Mutating a nanobody against bacterial MIF

The target is a bacterial macrophage migration inhibitory factor (MIF).

Target sequence: MSYLVFCTFDLKNATSQDYQNAYADLANIGLKKVVVNNSGAQVVIPTTAAMGAFNGSDASAVCTDIRSRVQATFAKRGFKSEIFVVTGGDWAWASGAT

Starting nanobody, numbered sequentially along the chain: EVQLVESGGGVVQPGGSLRLSCAASGFTISDANMYWYRQAAGIERELIASIWTDGDIYYVDSVKGRFTISRDNSENTMYLQMNSLRAEDTGLYYCTAYEQDEGEFSPVPTDNYWGQGTLVTVSS

Predicted structure:
């Protein structure tokens, strides 16, 4: 079953390059900052966040597994970070601006 | 059909060694990020090692220096060499693969394959 995973993160004492590396690593594990809406247009998720959809047995299992992958990739970089992950089935997302 | 099959688990004394295998079919392992997880009774499973498509490798501190992850692309098989085993290494070991989608802008599910697990028991 497909589950949407939304991840937000803070990097401590990090440079602009560290954030670029974080986004690249997250994209490599399936969490992307640019997504496509129903009309095919690109939408950039607000800063310090990324999301993706993953197959799994239930939301809790997917959440734990993906959170651990984010932790591993940031630890490999030597980042000091705070990570928050939300996961759900039967998902929807929308964007807007003011 | 994608399949991952773990093997090589068993009963071993503390200080011993085991080599786990994760045989893949239905995809090419060099195209996927590959991971080892373990799960002890009553706790959530933990990621212990990973190898990315570019060969980049990560270990958690509790296994670093004792475990070695590797791939044999000709056999389409990932391995975990486990040395200096401890009682705390007892658990069910899983491999998983994430095959990276080449699309930049897709919220649709990407591939995330799991094996059935192989049991490792370290007992004296």
């Amino acid at each position: 079953m497909s589950y949407l995973v939304f991840c937000t993160f803070d990097l401590k004492n990090a440079t602009s390059q560290d954030y670029q590396n974080a986004y690249a690593d997250l994209a490599n594990i399936g969490l992307k900052k640019v997504v496509v809406n129903n009309s095919g247009a690109q939408v950039v998720i607000p800063t310090t966040a990324a999301m993706g959809a993953f197959n799994g047995s239930d939301a809790s299992a997917v959440c734990t597994d993906i959170r651990s992958r984010v932790q591993a990739t940031f630890a490999k970089r030597g980042f000091k970070s705070e990570i928050f992950v939300v996961t759900g089935g039967d998902w929807a997302w929308a964007s807007g601006a003011t | 059909e994608v399949q991952l099959v773990e093997s090589g688990g068993g009963v071993v004394q503390p200080g011993g060694s085991l080599r786990l295998s994760c045989a893949a079919s239905g995809f090419t392992i060099s195209d996927a990020n590959m991971y080892w997880y373990r799960q002890a009774a009553g706790i959530e499973r933990e990621l212990i090692a990973s190898i990315w498509t570019d060969g980049d490798i990560y270990y958690v501190d509790s296994v670093k220096g004792r475990f070695t992850i590797s791939r044999d692309n000709s056999e389409n098989t990932m391995y975990l060499q486990m040395n200096s085993l401890r009682a705390e290494d007892t658990g069910l070991y899983y491999c998983t693969a994430y095959e990276q989608d080449e699309g930049e802008f897709s919220p649709v599910p990407t591939d995330n394959y799991w094996g059935q697990g192989t049991l490792v028991t370290v007992s004296s």

Every structure and outcome here is a computed prediction, and none is a laboratory measurement.

What does Y35->H/E104->L do to the starting nanobody? Predicted affinity increases, and this becomes the best design so far. In the binder's CDR3, E104 only grazes target K32 and V34, whereas L104 rests against target V34, V36 and Q42. Leucine plausibly suits those greasy valines better than a charged glutamate does. In CDR1, H35 keeps the tyrosine's contact with target R69. The mutations arrive together, so neither earns sole credit.

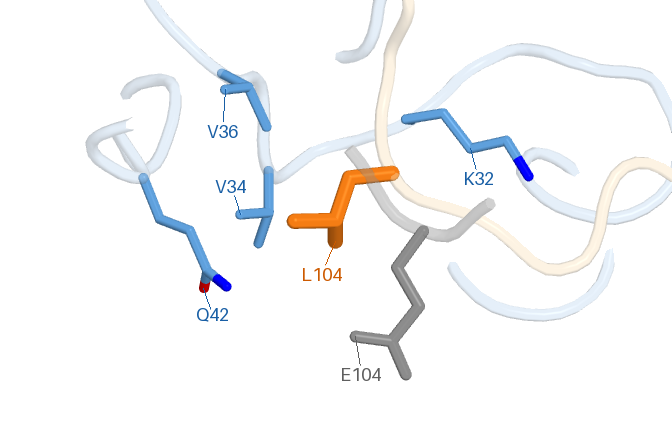
E104->L beside target K32, V34, V36 and Q42, with the old side chain gray, the new one orange and target residues blue. Only one of the repeated predictions is pictured each time, with dashes for its possible hydrogen bonds; the discussion ignores those that don't recur across predictions.

How does adding S50->G/L104->Y/F105->E change things? The mutant is far less likely to bind, by the model, which cannot place it reliably. Before mutation, binder F105 nestles among target L4, K32, V35, M51, G52 and W91, so a charge in this largely nonpolar patch is a likely problem. The binder also gives up L104 and, in CDR2, S50, which merely brushes target A72.

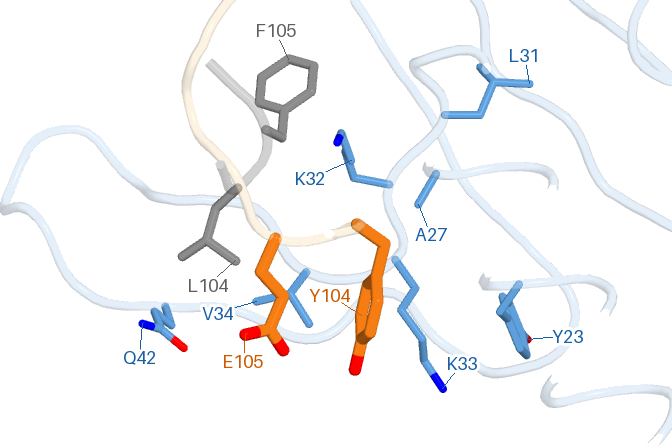
F105->E/L104->Y overlaid on the earlier pose, with target K32, K33, V34 and Q42.

What follows from N33->S/T110->V? Predicted affinity is much lower, and no dependable pose emerges. N33 in the binder's CDR1 hydrogen-bonds to target N28, including its backbone, and serine may be too short to do so. Binder T110 lies against target F54 and forms a backbone hydrogen bond with target A53. Valine could in principle keep both, so its part is unclear.

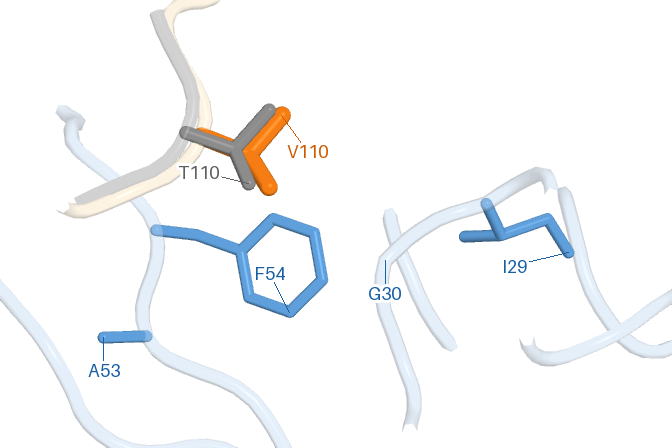
T110->V with target I29, G30, A53 and F54.

How does S50->Y/F105->M/S106->Y fare? It is expected to be a much weaker binder, with no clear placement on the target. Methionine keeps binder position 105 hydrophobic but lacks the flat ring. Binder S50 and S106 only skim target A72 and A53, respectively, and tyrosines may be too bulky there. Any of these changes could be responsible.

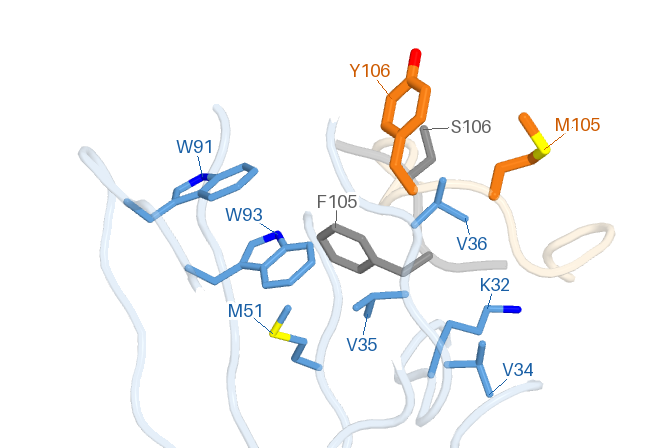
F105->M/S106->Y overlaid on the earlier pose, with target V34, V35, M51 and W91.

What happens with D101->Y/P109->D, both in CDR3? Predicted affinity decreases sharply, and the pose becomes uncertain. Binder P109 sits against target S2, A53, F54 and N55, and aspartate replaces that compact, rigid ring with a charge, possibly loosening the loop. Binder D101 hydrogen-bonds to target K32 through its backbone, and tyrosine removes a negative charge near that lysine.

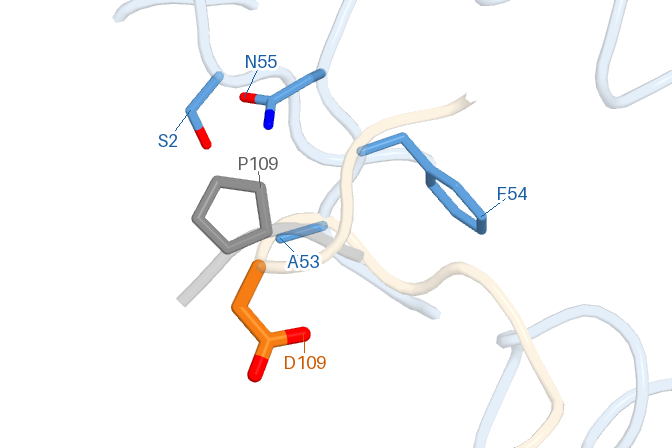
P109->D overlaid on the earlier pose, with target S2, A53, F54 and N55.

And what about Y58->N/P109->D? This mutant is far inferior by the score and also lacks a reliable pose. Y58 in the binder's CDR2 covers target A72, A75 and K76, a surface that a small polar asparagine would probably cover poorly. P109->D appears in both this mutant and the previous one, which casts suspicion on it without isolating it.

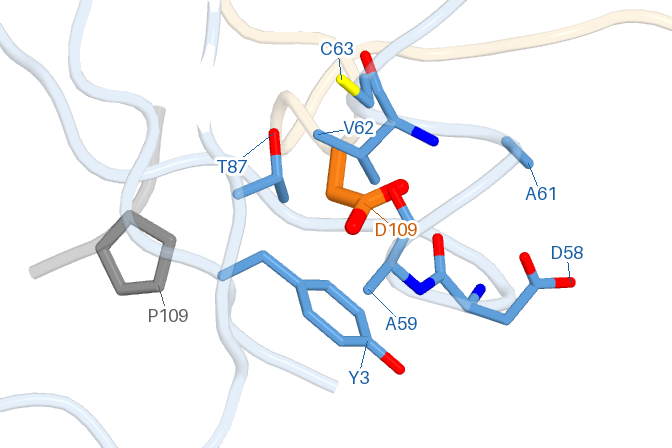
P109->D overlaid on the earlier pose, with target Y3, D58, A59, A61 and V62.

Where does N33->Y/Y58->W/Q100->S leave the design? Predicted affinity is far lower, with no trustworthy arrangement of the complex. Binder N33 and Q100 both engage target N28, by hydrogen bonding and packing respectively, so the mutant alters that spot from two sides. Tryptophan keeps binder position 58 aromatic, but may be too large against the target helix bearing A72 and A75.

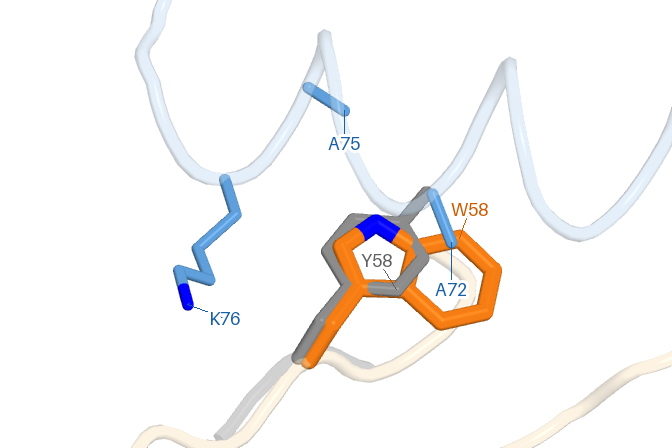
Y58->W with target A72, A75 and K76.

What is the effect of Y58->F/Y98->R? By the model, binding is much less likely, and the pose is unresolved. Binder position 58 loses only a hydroxyl. The more drastic change is in CDR3, where binder Y98 leans on target I29 and R69. Arginine would bring a positive charge close to R69, making repulsion a reasonable guess.

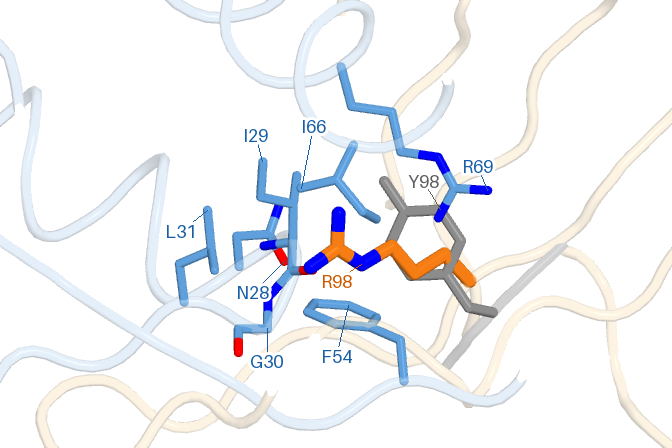
Y98->R overlaid on the earlier pose, with target I29, G30, F54 and R69.

How does the nanobody respond to W52->Y/T96->I/D101->P? Predicted affinity decreases greatly, leaving no convincing pose. W52 in the binder's CDR2 lies on target A72, T73 and K76, while binder T96 only just reaches target R69. Proline could distort CDR3 where the backbone of D101 bonds to target K32, although the altered ring at 52 or the larger side chain at 96 could also matter.

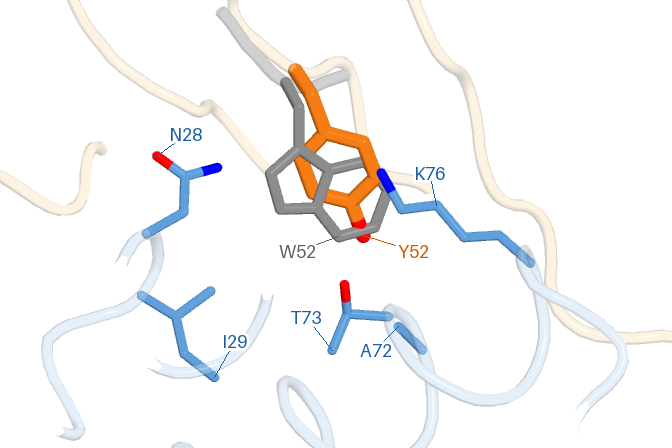
W52->Y overlaid on the earlier pose, with target I29, A72, T73 and K76.

What comes of Y98->R/F105->L/N112->Y? A much weaker binder is expected, and its position on the target is uncertain. Binder Y98 packs against target R69 and binder N112 hydrogen-bonds to it, so the surroundings of that arginine change considerably. Leucine at binder position 105 may also fill the patch around target V35, M51 and W91 less fully than phenylalanine.

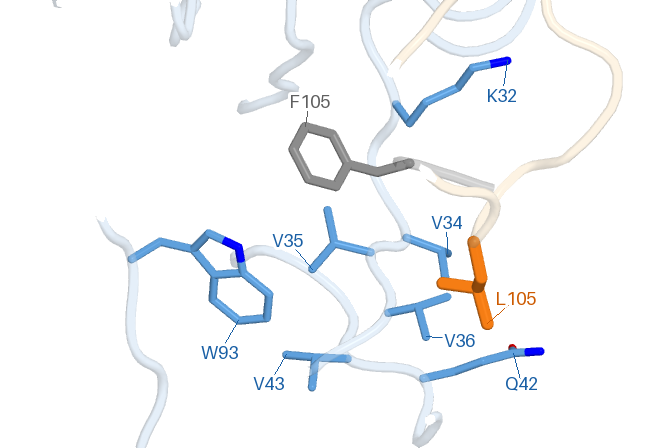
F105->L overlaid on the earlier pose, with target K32, V34, V35 and V36.

What does the aromatic exchange W52->Y/Y58->W do? Predicted affinity is much lower, and the model settles on no firm pose. Both original binder rings contact target A72 and K76. Since the replacements are aromatic too, the result suggests that ring size and shape matter along this helix, at one position or both.

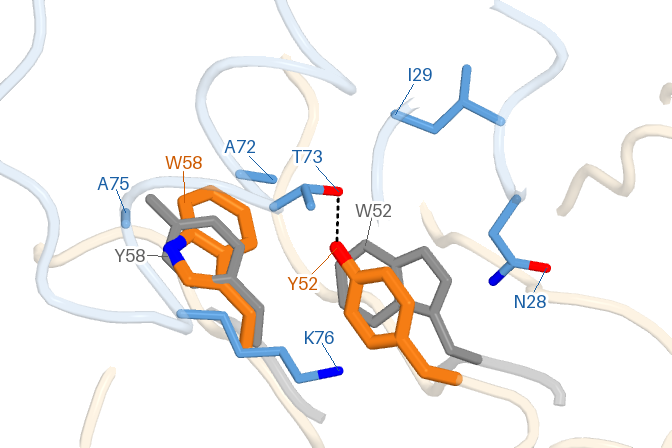
W52->Y/Y58->W with target A72, T73, A75 and K76.

How does T53->L/Q100->V compare with the best design so far, still Y35->H/E104->L? Predicted affinity is higher, and both mutations are carried forward. Binder V100 keeps the glutamine's contact with target N28 and adds target I29, a natural partner for a small hydrophobic side chain. In CDR2, L53 only grazes target N28, as threonine does. The contacts point toward V100, but it is not tested alone.

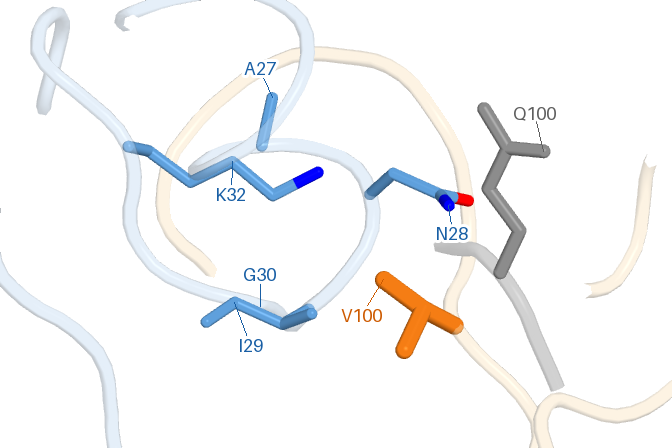
Q100->V with target A27, N28, I29, G30 and K32.

What happens when S106->T/N112->D is added to that design? The mutant is far inferior by the score. Binder N112 hydrogen-bonds to target R69 and the backbone of target N55, whereas D112 forms a salt bridge with R69 but lets go of N55. Binder position 106 stays marginal, shifting from target A53 to V36. Despite some gains elsewhere, binder Y98, V100 and F105 lose packing with target R69, I29 and L4, respectively, suggesting that CDR3 sits less well.

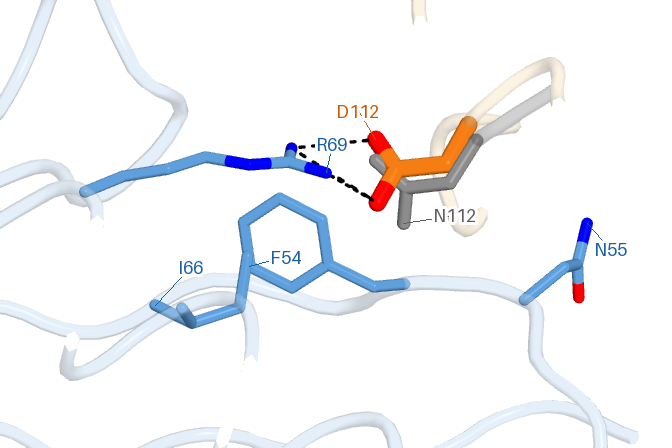
N112->D with target F54, N55, I66 and R69.

What about P107->L/N112->D instead? Predicted affinity decreases relative to the best design so far, though less steeply. Binder P107 lightly brushes target A53 and W91, while L107 packs against target W91 and W93. Binder D112 again trades the hydrogen bonds to target N55 and R69 for a salt bridge, and binder Y98 and V100 again lose target R69 and I29. The added hydrophobic contact apparently does not offset the other changes.

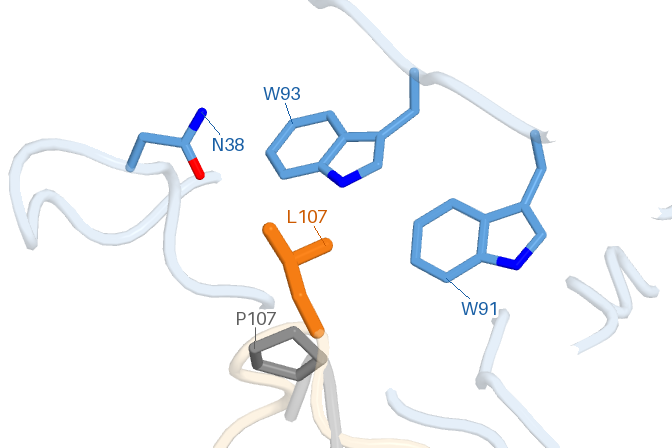
P107->L with target N38, W91 and W93.

How does Y98->I/V100->Q/P107->M turn out? It is far less likely to bind, by the model. Binder I98 retains target I29 but loses R69, and Q100 has no lasting contact where valine meets target N28 and I29. Binder M107 does reach target V35, M51 and G52. Thinner packing at 98 and 100 may outweigh that gain, or the loop may depend on its proline.

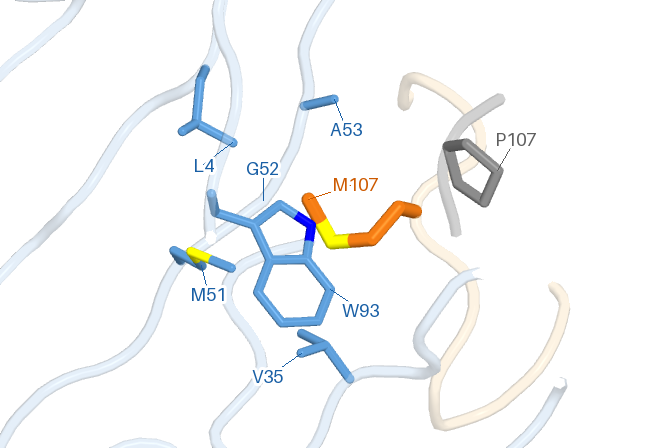
P107->M with target L4, V35, M51, G52, A53 and W93.

What results from W52->F/D111->N/N112->D? Predicted affinity increases, making this the best design so far. Binder F52 keeps target A72, T73 and K76 while releasing I29, and N111 gives up the aspartate's hydrogen bond to target N55. This time binder D112 combines the salt bridge to target R69 with packing on F54 and backbone-mediated hydrogen bonds to N55. Binder D54 also gains a salt bridge to target K76, although binder E44 loses one to target R67.

The earlier N112->D mutants both retain binder D111, so moving the negative charge may suit this loop better than doubling it. That remains an inference, because the accompanying mutations differ.

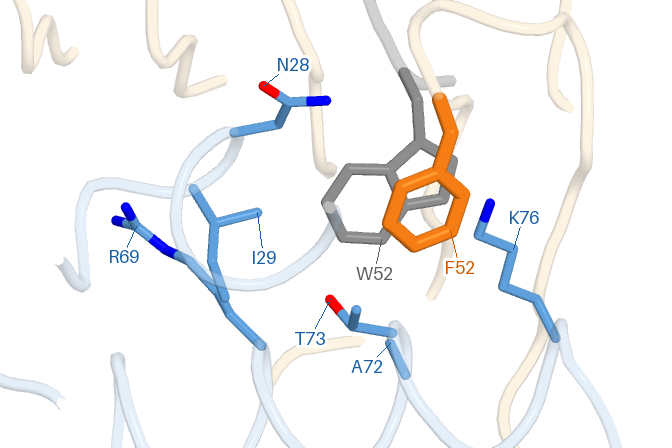
W52->F with target I29, R69, A72, T73 and K76.

Starting from there, what does F52->D/P107->L do? The mutant is expected to be a much weaker binder. Binder D52 scarcely reaches target K76 and loses the ring's packing on the helix. Nearby, binder D54 loses its salt bridge to K76, and binder L47 loses target A72. Binder L107 spreads across target L4, V35, M51, G52 and W93, where proline contacts W91, but this apparently cannot make up for the loss of the ring, the proline or both.

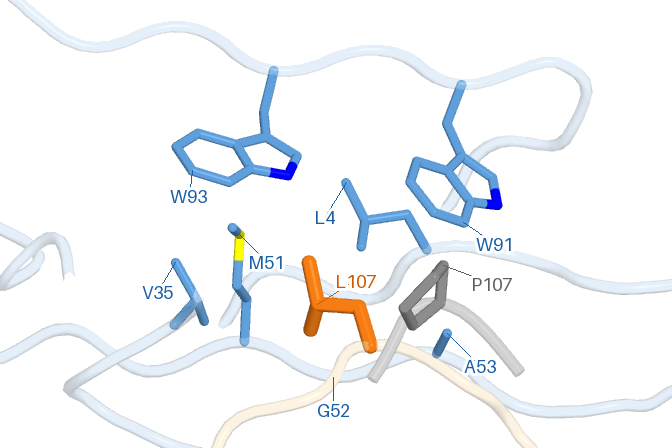
P107->L with target L4, V35, M51, G52, W91 and W93.

The best design overall carries Y35->H/W52->F/T53->L/Q100->V/E104->L/D111->N/N112->D. Its predicted affinity is far higher than that of the starting nanobody, and its interface is modelled with confidence.

Final sequence: EVQLVESGGGVVQPGGSLRLSCAASGFTISDANMHWYRQAAGIERELIASIFLDGDIYYVDSVKGRFTISRDNSENTMYLQMNSLRAEDTGLYYCTAYEVDEGLFSPVPTNDYWGQGTLVTVSS

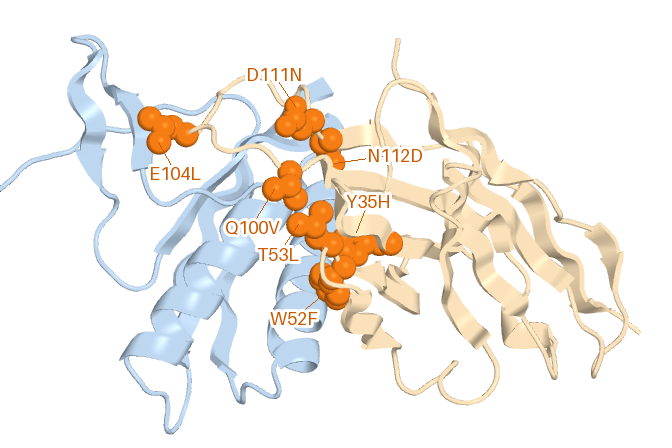
The whole final complex, with the target pale blue, the binder pale orange and side chains that differ from the start as orange spheres.

Against this target, the predictions favor a CDR3 that lays hydrophobic side chains over the target's strands: binder L104 on target V34 and V36, the F105 ring among target L4, V35, M51 and W91, and P109 by target A53 and F54. They also favor aromatic Y98 and compact V100 near target N28, with binder N33 supplying a hydrogen bond there. Aspartate at binder position 112 pairs with target R69, but is favored only in the mutant that also has N111 and F52.

Along the target helix from D65 to K76, the favored design uses the rings of binder F52 and Y58 for packing and the acidic D54 and D56 to pair with target K76. Binder H35 meets target R69, and framework residues Y37, R45, L47 and W114 hold the stretch around target D65 and R69.

The predictions disfavor mutants that put a charge at binder position 52, 98, 105 or 109, enlarge Y58 to tryptophan, or replace P107 with a longer hydrophobic side chain, even when that adds contacts. Each of these changes comes with other mutations, so the cautions apply most firmly to the combinations tried.